Side-chain changes in a minibinder against a Pseudomonas histidine kinase

The binder covers a mostly helical surface of its target, a histidine kinase from Pseudomonas. A tryptophan and nearby leucines give this surface a nonpolar patch, with glutamates, an aspartate and an asparagine alongside it. The binder is a helical miniprotein of 93 residues that meets the target with its first two helices. All structures and binding effects here are computed rather than measured, and they may be mistaken.

Target sequence: MLKDSHECAPPLPEFLLEAQALLAKSEDCLNHLHLIRNDEEAINCLLASLQSLAQIAARHAISPLAEFALHIHGVLKRTVHPVDLNDPILDALRSCLTLMAWQLELVDPHNGQLNLDDSEQLMLIGELTQQVTQNCTCASPSCSH

Starting binder sequence: SNLALAREMRRFAEENGLGPFAYRVLRAFFRLAKQGDEPISEAEKQGVIDEAADAKEHSPREDVRRSLDYLISIAPTPELRRLAREARDRVLN

Predicted structure:
């Protein structure tokens, strides 16, 4: 929202370090979920890390990264009840986080610009969404009206 | 371009089924590669070596070897090629 327009964003080097740390934490949570499926602590950590990453990227006006993190976060929240992150969902999520990690490395360190078309983001979000939706079609209360 | 290099590295990692620690080695190297002709500090070089050591501890040896051989083959400068060779020698020898 607009509250952050009155505060100086932290220096860009500090943002890049914090963003890299949040993304590394997200990847660690995902690694844990491959070992212990549906561990709620790992899921909550992943969700919190993605939300924090979106917030700091938005604060620096790095919209493609902020929007990507928010989309992943939003799709994952659909699986909170009942919790079922099956292997196809985890694989699609891995692809999303891997792209995000590479996109973070492409942020211009001098001005914070990230000039990418979003076609790859949309494709991977679509795949993640498809996997989540397929998992929902059985008996999930979130699948229909 | 940096975008093209990042896409190539991602494709290599996917085609070879590299785990998350080997991915970190590739990204650490990419971070230095995108600096162009800027001198690379000893601390920055040590960062890549440390990531390779972490990958050795948490990944199959063959994944680490394959990643480092790949980095040697694509290094854009002699300095980065030397770094990749040093990292390989230190963690695999």
């Amino acid at each position: 929202m607009l509250k952050d327009s009155h505060e100086c964003a932290p220096p860009l080097p500090e943002f890049l370090l914090e963003a890299q740390a949040l993304l590394a934490k997200s990847e660690d949570c995902l690694n844990h979920l491959h070992l212990i499926r549906n561990d709620e602590e790992a899921i909550n950590c992943l969700l919190a890390s993605l939300q924090s990453l979106a917030q700091i990227a938005a604060r620096h006006a790095i919209s493609p990264l902020a929007e990507f993190a928010l989309h992943i976060h939003g799709v994952l929240k659909r699986t909170v009840h009942p919790v079922d992150l099956n292997d196809p969902i985890l694989d699609a999520l891995r692809s999303c986080l891997t792209l995000m990690a590479w996109q973070l490395e492409l942020v211009d360190p001098h001005n914070g610009q990230l000039n990418l078309d979003d076609s790859e983001q949309l494709m991977l979000i679509g795949e993640l969404t498809q996997q989540v939706t397929q998992n929902c079609t059985c008996a999930s209360p979130s699948c229909s009206h | 371009s940096n975008l093209a290099l990042a896409r190539e590295m991602r494709r290599f990692a996917e085609e070879n089924g590299l785990g998350p620690f080997a991915y970190r080695v590739l990204r650490a190297f990419f971070r230095l590669a995108k600096q162009g002709d800027e001198p690379i500090s000893e601390a920055e070089k040590q960062g890549v070596i440390d990531e390779a050591a972490d990958a050795k501890e948490h990944s199959p040896r063959e994944d680490v070897r394959r990643s480092l051989d790949y980095l040697i083959s694509i290094a854009p400068t002699p300095e980065l090629r030397r770094l990749a060779r040093e990292a390989r020698d230190r963690v695999l020898n």

Each step alters the parent sequence, meaning the best design so far, and is compared with it. Target residues are always labelled as such, and all others belong to the binder.

1. Tryptophan in place of Arg31, in helix 2, is expected to hurt binding badly. The arginine forms a salt bridge with target Glu105, and with tryptophan there the binder cannot be placed reliably on the target. The bulky, neutral ring cannot supply the positive charge, which may be the cause.

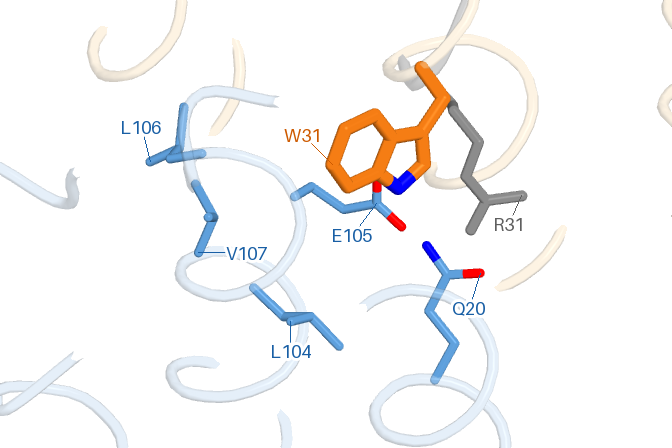
Tryptophan (orange) in place of Arg31 (gray), overlaid on the parent's pose, with target residues including Gln20, Glu105 and Leu106 in blue. Dashes in these pictures mark polar contacts in a single prediction; a bond that most other predictions lack is treated as absent in the text.

2. With leucine in place of Arg31, the design is predicted to bind far more weakly. Leucine cannot pair with target Glu105, and no dependable binding arrangement emerges. Since it is much smaller than tryptophan, bulk alone is an unlikely explanation.

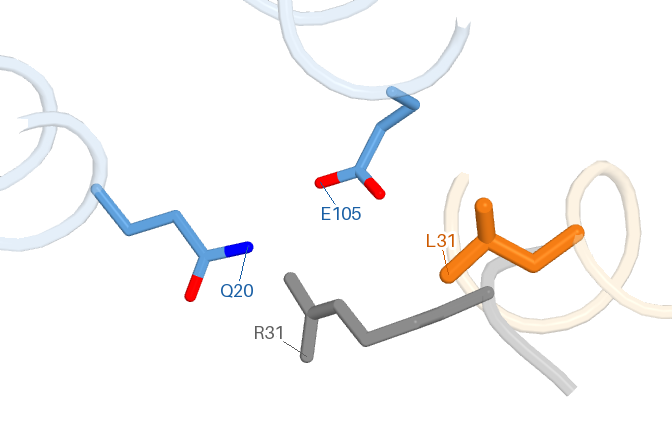
Leucine in place of Arg31, with target Gln20 and Glu105.

3. Asparagine in place of Arg31 underperforms severely in silico. The binder's position is again uncertain. Asparagine is polar but short and uncharged, so polarity alone seems a poor substitute for the salt bridge to target Glu105.

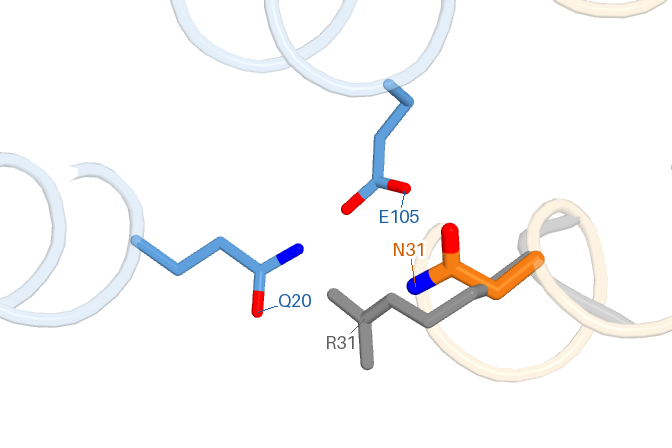
Asparagine in place of Arg31, laid onto the parent's pose beside target Gln20 and Glu105.

4. Leucine in place of Pro20, at the start of helix 2, is expected to help a great deal. The proline only grazes target Asn31 and Arg94, whereas leucine rests against target Glu27 and Asn31. Its longer side chain probably covers surface that the compact ring cannot reach, as even polar residues offer carbon atoms to pack against. Leu20 enters the parent sequence.

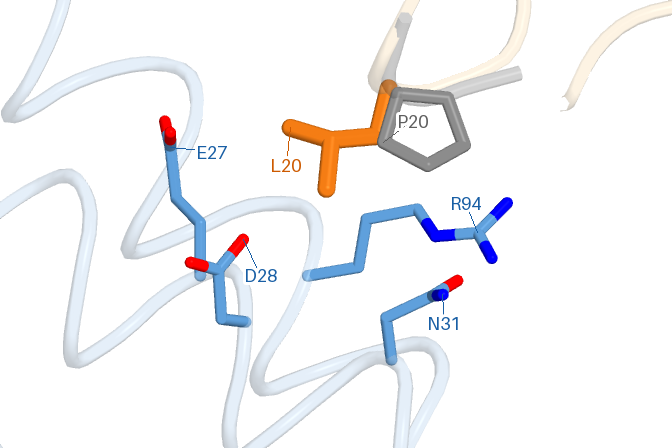
Leucine in place of Pro20, with target Glu27, Asp28, Asn31 and Arg94.

5. A variant with isoleucine in place of Ala6, isoleucine in place of Phe21 and valine in place of Arg31 is predicted to bind much more weakly. In the parent, Ala6 in helix 1 lies against target Trp102 and Leu106, Phe21 brushes target Asn31, and Arg31 pairs with target Glu105. The variant has no trustworthy placement. Losing Arg31 could be enough to explain this, though the effects of the other changes cannot be separated.

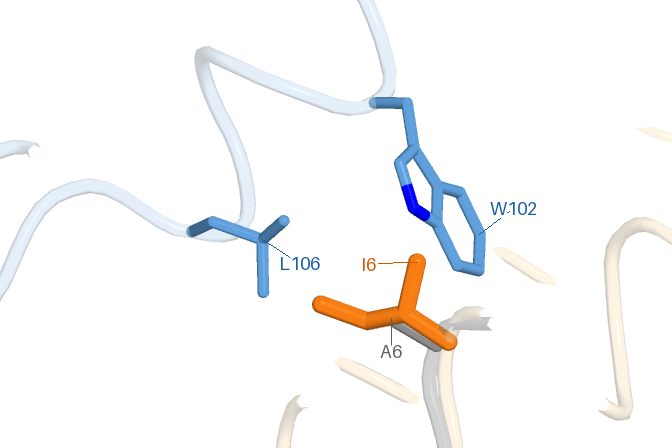
Isoleucine in place of Ala6, overlaid on the parent's pose near target Trp102 and Leu106.

6. Methionine in place of Tyr23, in helix 2, outperforms the parent sequence in silico. Both side chains sit against target Thr98 and Trp102, so the contacts alone do not explain the gain. Flexible methionine may fit beside the target's tryptophan more easily than a rigid ring does. Met23 is carried forward.

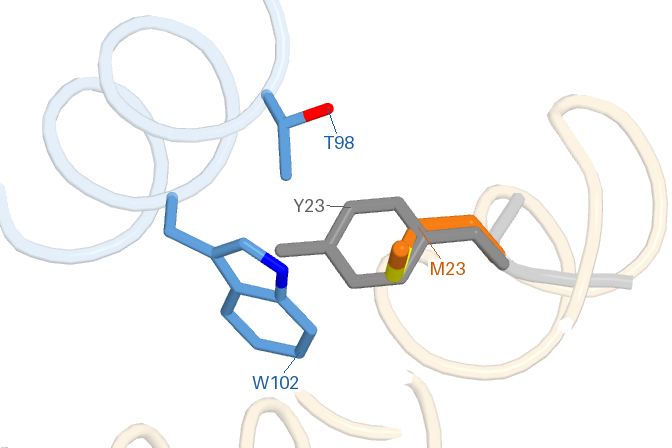
Methionine in place of Tyr23, with target Thr98 and Trp102.

7. Asparagine in place of Arg31, now on a parent carrying Leu20 and Met23, is again expected to hurt greatly. Without the arginine that pairs with target Glu105, the binder finds no well-defined position. The gains elsewhere on helix 2 apparently do not make up for it.

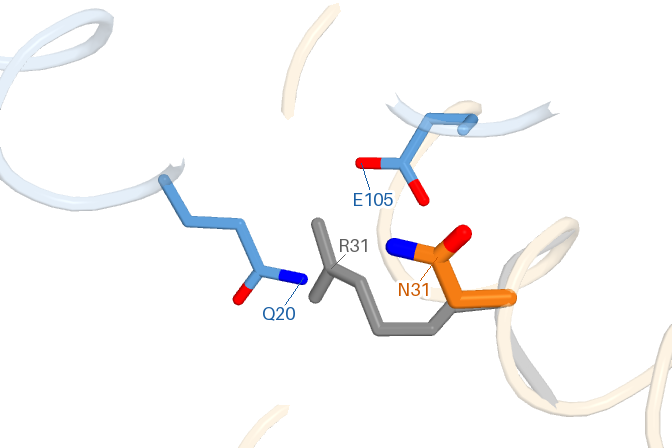
Asparagine in place of Arg31, superimposed on the current parent's pose with target Gln20 and Glu105.

8. Tyrosine in place of Arg24, in helix 2, underperforms by a wide margin in silico. The arginine forms salt bridges with target Glu27 and Asp28, and it both lies against target Ala24 and hydrogen-bonds to that residue's backbone. Tyrosine makes only glancing contact with target Ala24 and Glu27, and a neutral ring seems ill suited to this acidic spot. Arg7 gains a salt bridge to target Glu120 and Arg10 reaches target Thr98, but these do not compensate.

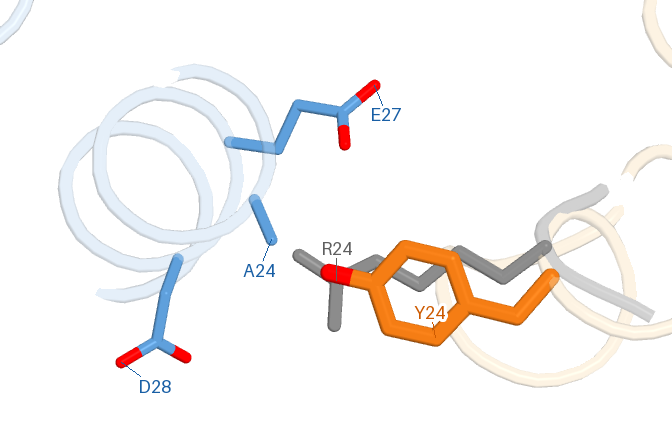
Tyrosine in place of Arg24, with target Ala24, Glu27 and Asp28.

9. With asparagine in place of Gly19, glutamate in place of Asp69 and glutamate in place of Arg82, the design is predicted to bind more tightly. Loop position 19 skims target Arg94 before and after, while positions 69 and 82, in helices 4 and 5, have no lasting contact with the target. Arg24 stops packing against target Ala24, and Arg27 against target Glu105. The contacts do not account for the gain, and no single change can be credited. All three join the parent sequence.

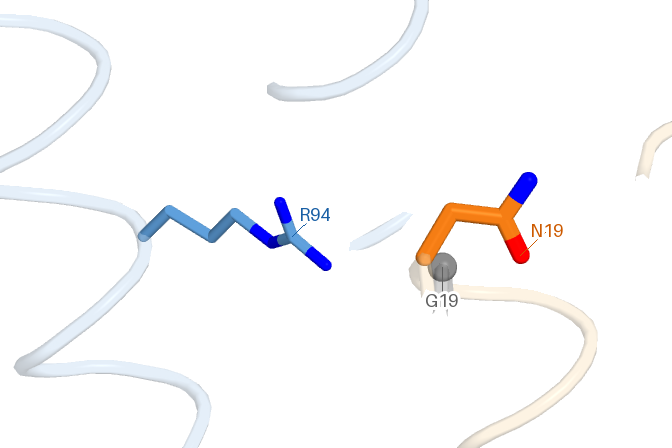
Asparagine in place of Gly19, with target Arg94.

10. Serine in place of Met9, serine in place of Asn19 and aspartate in place of Glu38 are together expected to hurt considerably. Ser9 in helix 1 still meets target Trp102, but offers much less nonpolar surface than methionine. In the loops, position 19 stays in faint contact with target Arg94 and position 38 stays off the interface. Met23 loses target Trp102 and Leu20 shifts from target Asn31 to target Arg94, although Arg24 and Arg27 regain the packing lost in step 9. Poorer cover of the tryptophan is a plausible cause, but no change is tested alone.

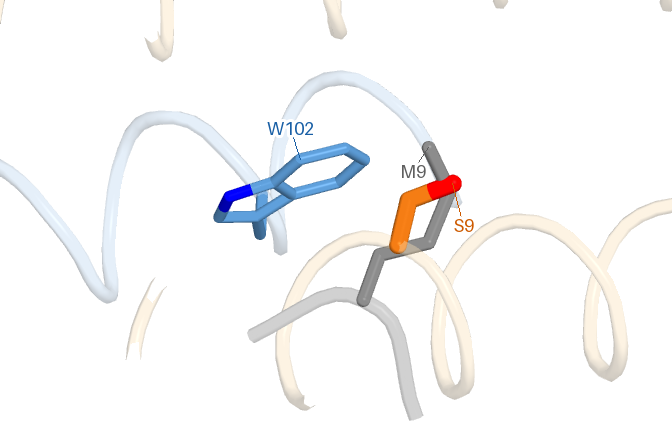
Serine in place of Met9, with target Trp102.

11. Glutamate in place of Arg31 gives a design predicted to bind far more weakly. A negative charge replaces the partner of target Glu105, and the complex no longer takes a reliable form. Repulsion may contribute, but neutral replacements also fare badly, so the common factor appears to be loss of the arginine.

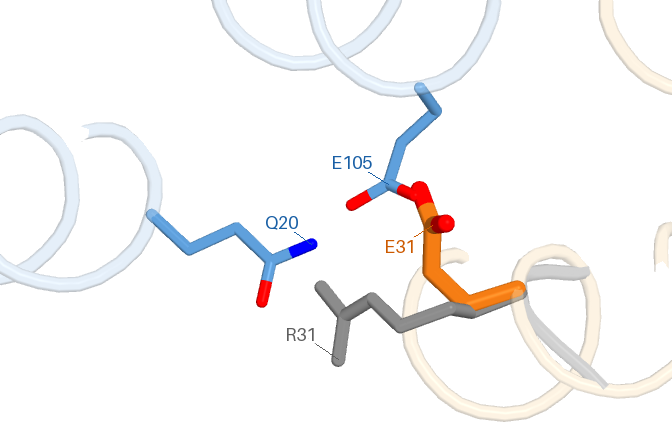
Glutamate in place of Arg31, laid onto the parent's pose with target Gln20 and Glu105.

12. Glutamate in place of Arg27, in helix 2, underperforms heavily in silico. The arginine forms a salt bridge with target Glu27 while lying against target Ala101 and Trp102. The variant cannot be positioned with any certainty. Glutamate is shorter and would face a like charge, so it probably serves neither role.

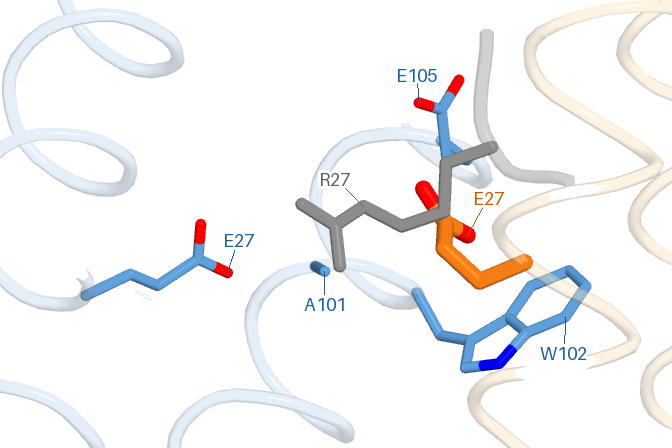
Glutamate in place of Arg27, with target Glu27, Ala101, Trp102 and Glu105.

13. Proline in place of Leu20, a return to the starting residue, is expected to hurt sharply. Leucine's packing against target Glu27 and Asn31 gives way to a proline contact with target Arg94. This mirrors step 4 and suggests that leucine's reach still matters in the current parent.

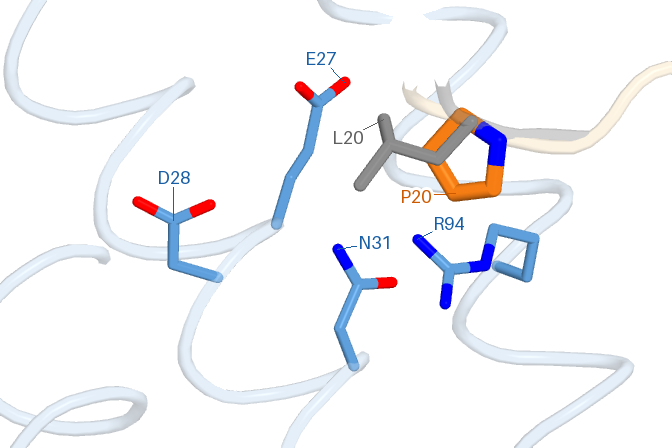
Proline in place of Leu20, with target Glu27, Asp28, Asn31 and Arg94.

14. With threonine in place of Arg24, binding is predicted to be much weaker. The salt bridges to target Glu27 and Asp28 disappear along with the hydrogen bond to the backbone of target Ala24, and threonine makes no persistent contact. Leu20 also slips from target Asn31 to target Arg94. Both a large and a small neutral residue do poorly here, which points to a need for positive charge on a long side chain.

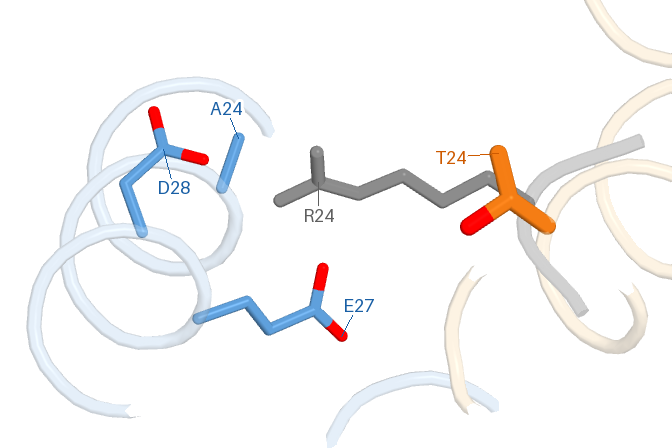
Threonine in place of Arg24, with target Ala24, Glu27 and Asp28.

15. The combination of arginine in place of Asn2, glutamate in place of Phe21 and alanine in place of Met23 strongly underperforms in silico. In helix 1, Asn2 grazes target Leu106, and Arg2 adds only faint contact with target Asp108 and Pro109. Position 21 trades packing against target Asn31 for a hydrogen bond to it, and Arg27 gains contact with target Glu105. Ala23 no longer reaches target Trp102 as methionine does. Lost nonpolar packing may be responsible, though the blame cannot be assigned to one change.

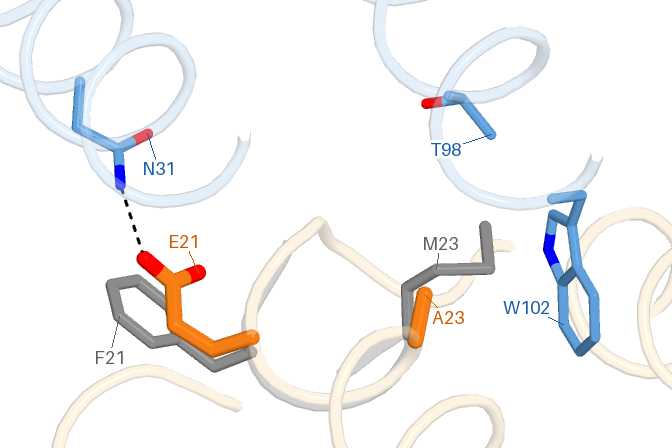
Glutamate in place of Phe21 and alanine in place of Met23, with target Asn31, Thr98 and Trp102.

16. Methionine in place of Arg10, in helix 1, is expected to make little difference. Methionine keeps the contact with target Trp102 but gives up packing against target Leu99 and the salt bridge to target Glu120. Arg7 now pairs with that glutamate, which may offset the loss. The parent sequence keeps Arg10.

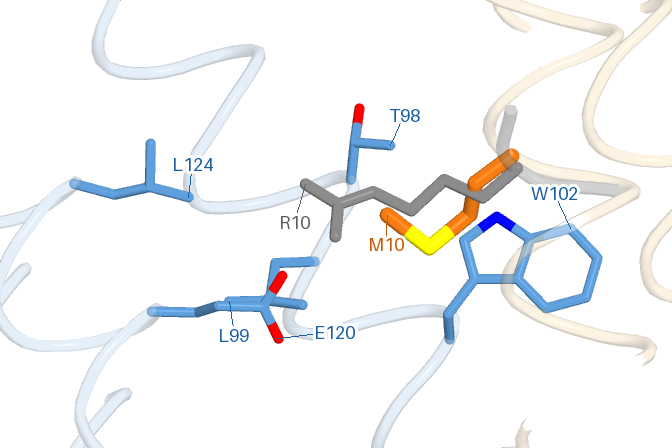
Methionine in place of Arg10, with target residues including Leu99, Trp102 and Glu120.

17. Proline in place of Arg27 is predicted to weaken binding greatly. Proline touches target Trp102 and Glu105, but lacks arginine's salt bridge to target Glu27 and its contact with target Ala101. Leu20 comes away from target Glu27 and Asn31, and Met23 moves from target Trp102 to target Glu27. New packing of Asn19 against target Arg94 and a hydrogen bond from the Ala22 backbone to target Trp102 do not make up the difference. As in step 12, the missing positive charge probably matters, and proline may also distort the helix.

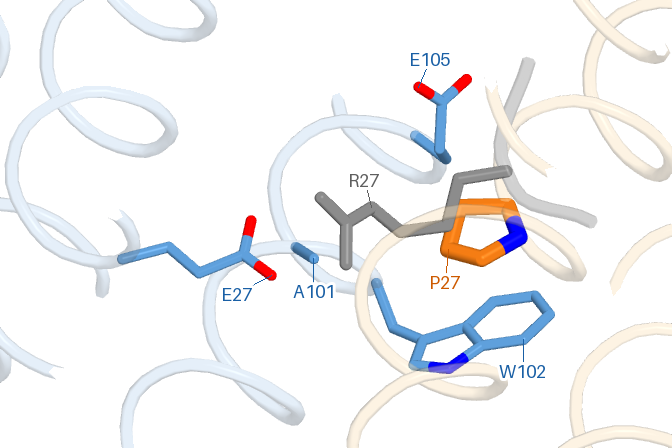
Proline in place of Arg27, with target Glu27, Ala101, Trp102 and Glu105.

The best design overall is the one from step 9, which differs from the start by Asn19, Leu20, Met23, Glu69 and Glu82. It is predicted to bind far more tightly than the starting binder, and its interface is modelled with confidence.

Final binder sequence: SNLALAREMRRFAEENGLNLFAMRVLRAFFRLAKQGDEPISEAEKQGVIDEAADAKEHSPREDVRRSLEYLISIAPTPELRELAREARDRVLN

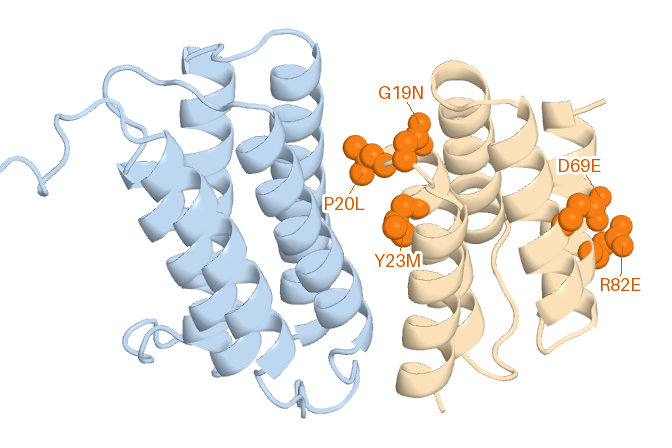
The whole final complex, with the target in pale blue, the binder in pale orange and the side chains that differ from the start as orange spheres.

Against this target, the predictions favor a helix 2 that presents long, positively charged side chains to the acidic residues. Arg24 pairs with target Glu27 and Asp28, Arg27 with target Glu27, and Arg31 with target Glu105, which Lys34 also engages. Every replacement tried for these three arginines is expected to hurt greatly, though lysine is untested. The charge of Arg10 appears more dispensable, at least with Arg7 nearby.

The predictions also favor nonpolar cover for target Trp102, supplied by Ala6, Met9, Met23, Leu26 and Phe30. Of these positions only 23 is tested alone, and there methionine is preferred to tyrosine. At position 20, leucine is favored, probably because it reaches target Glu27 and Asn31. The changes to avoid are neutral or acidic residues at 24, 27 and 31, proline at 20 or 27 and, more tentatively, small side chains at 9 and 23.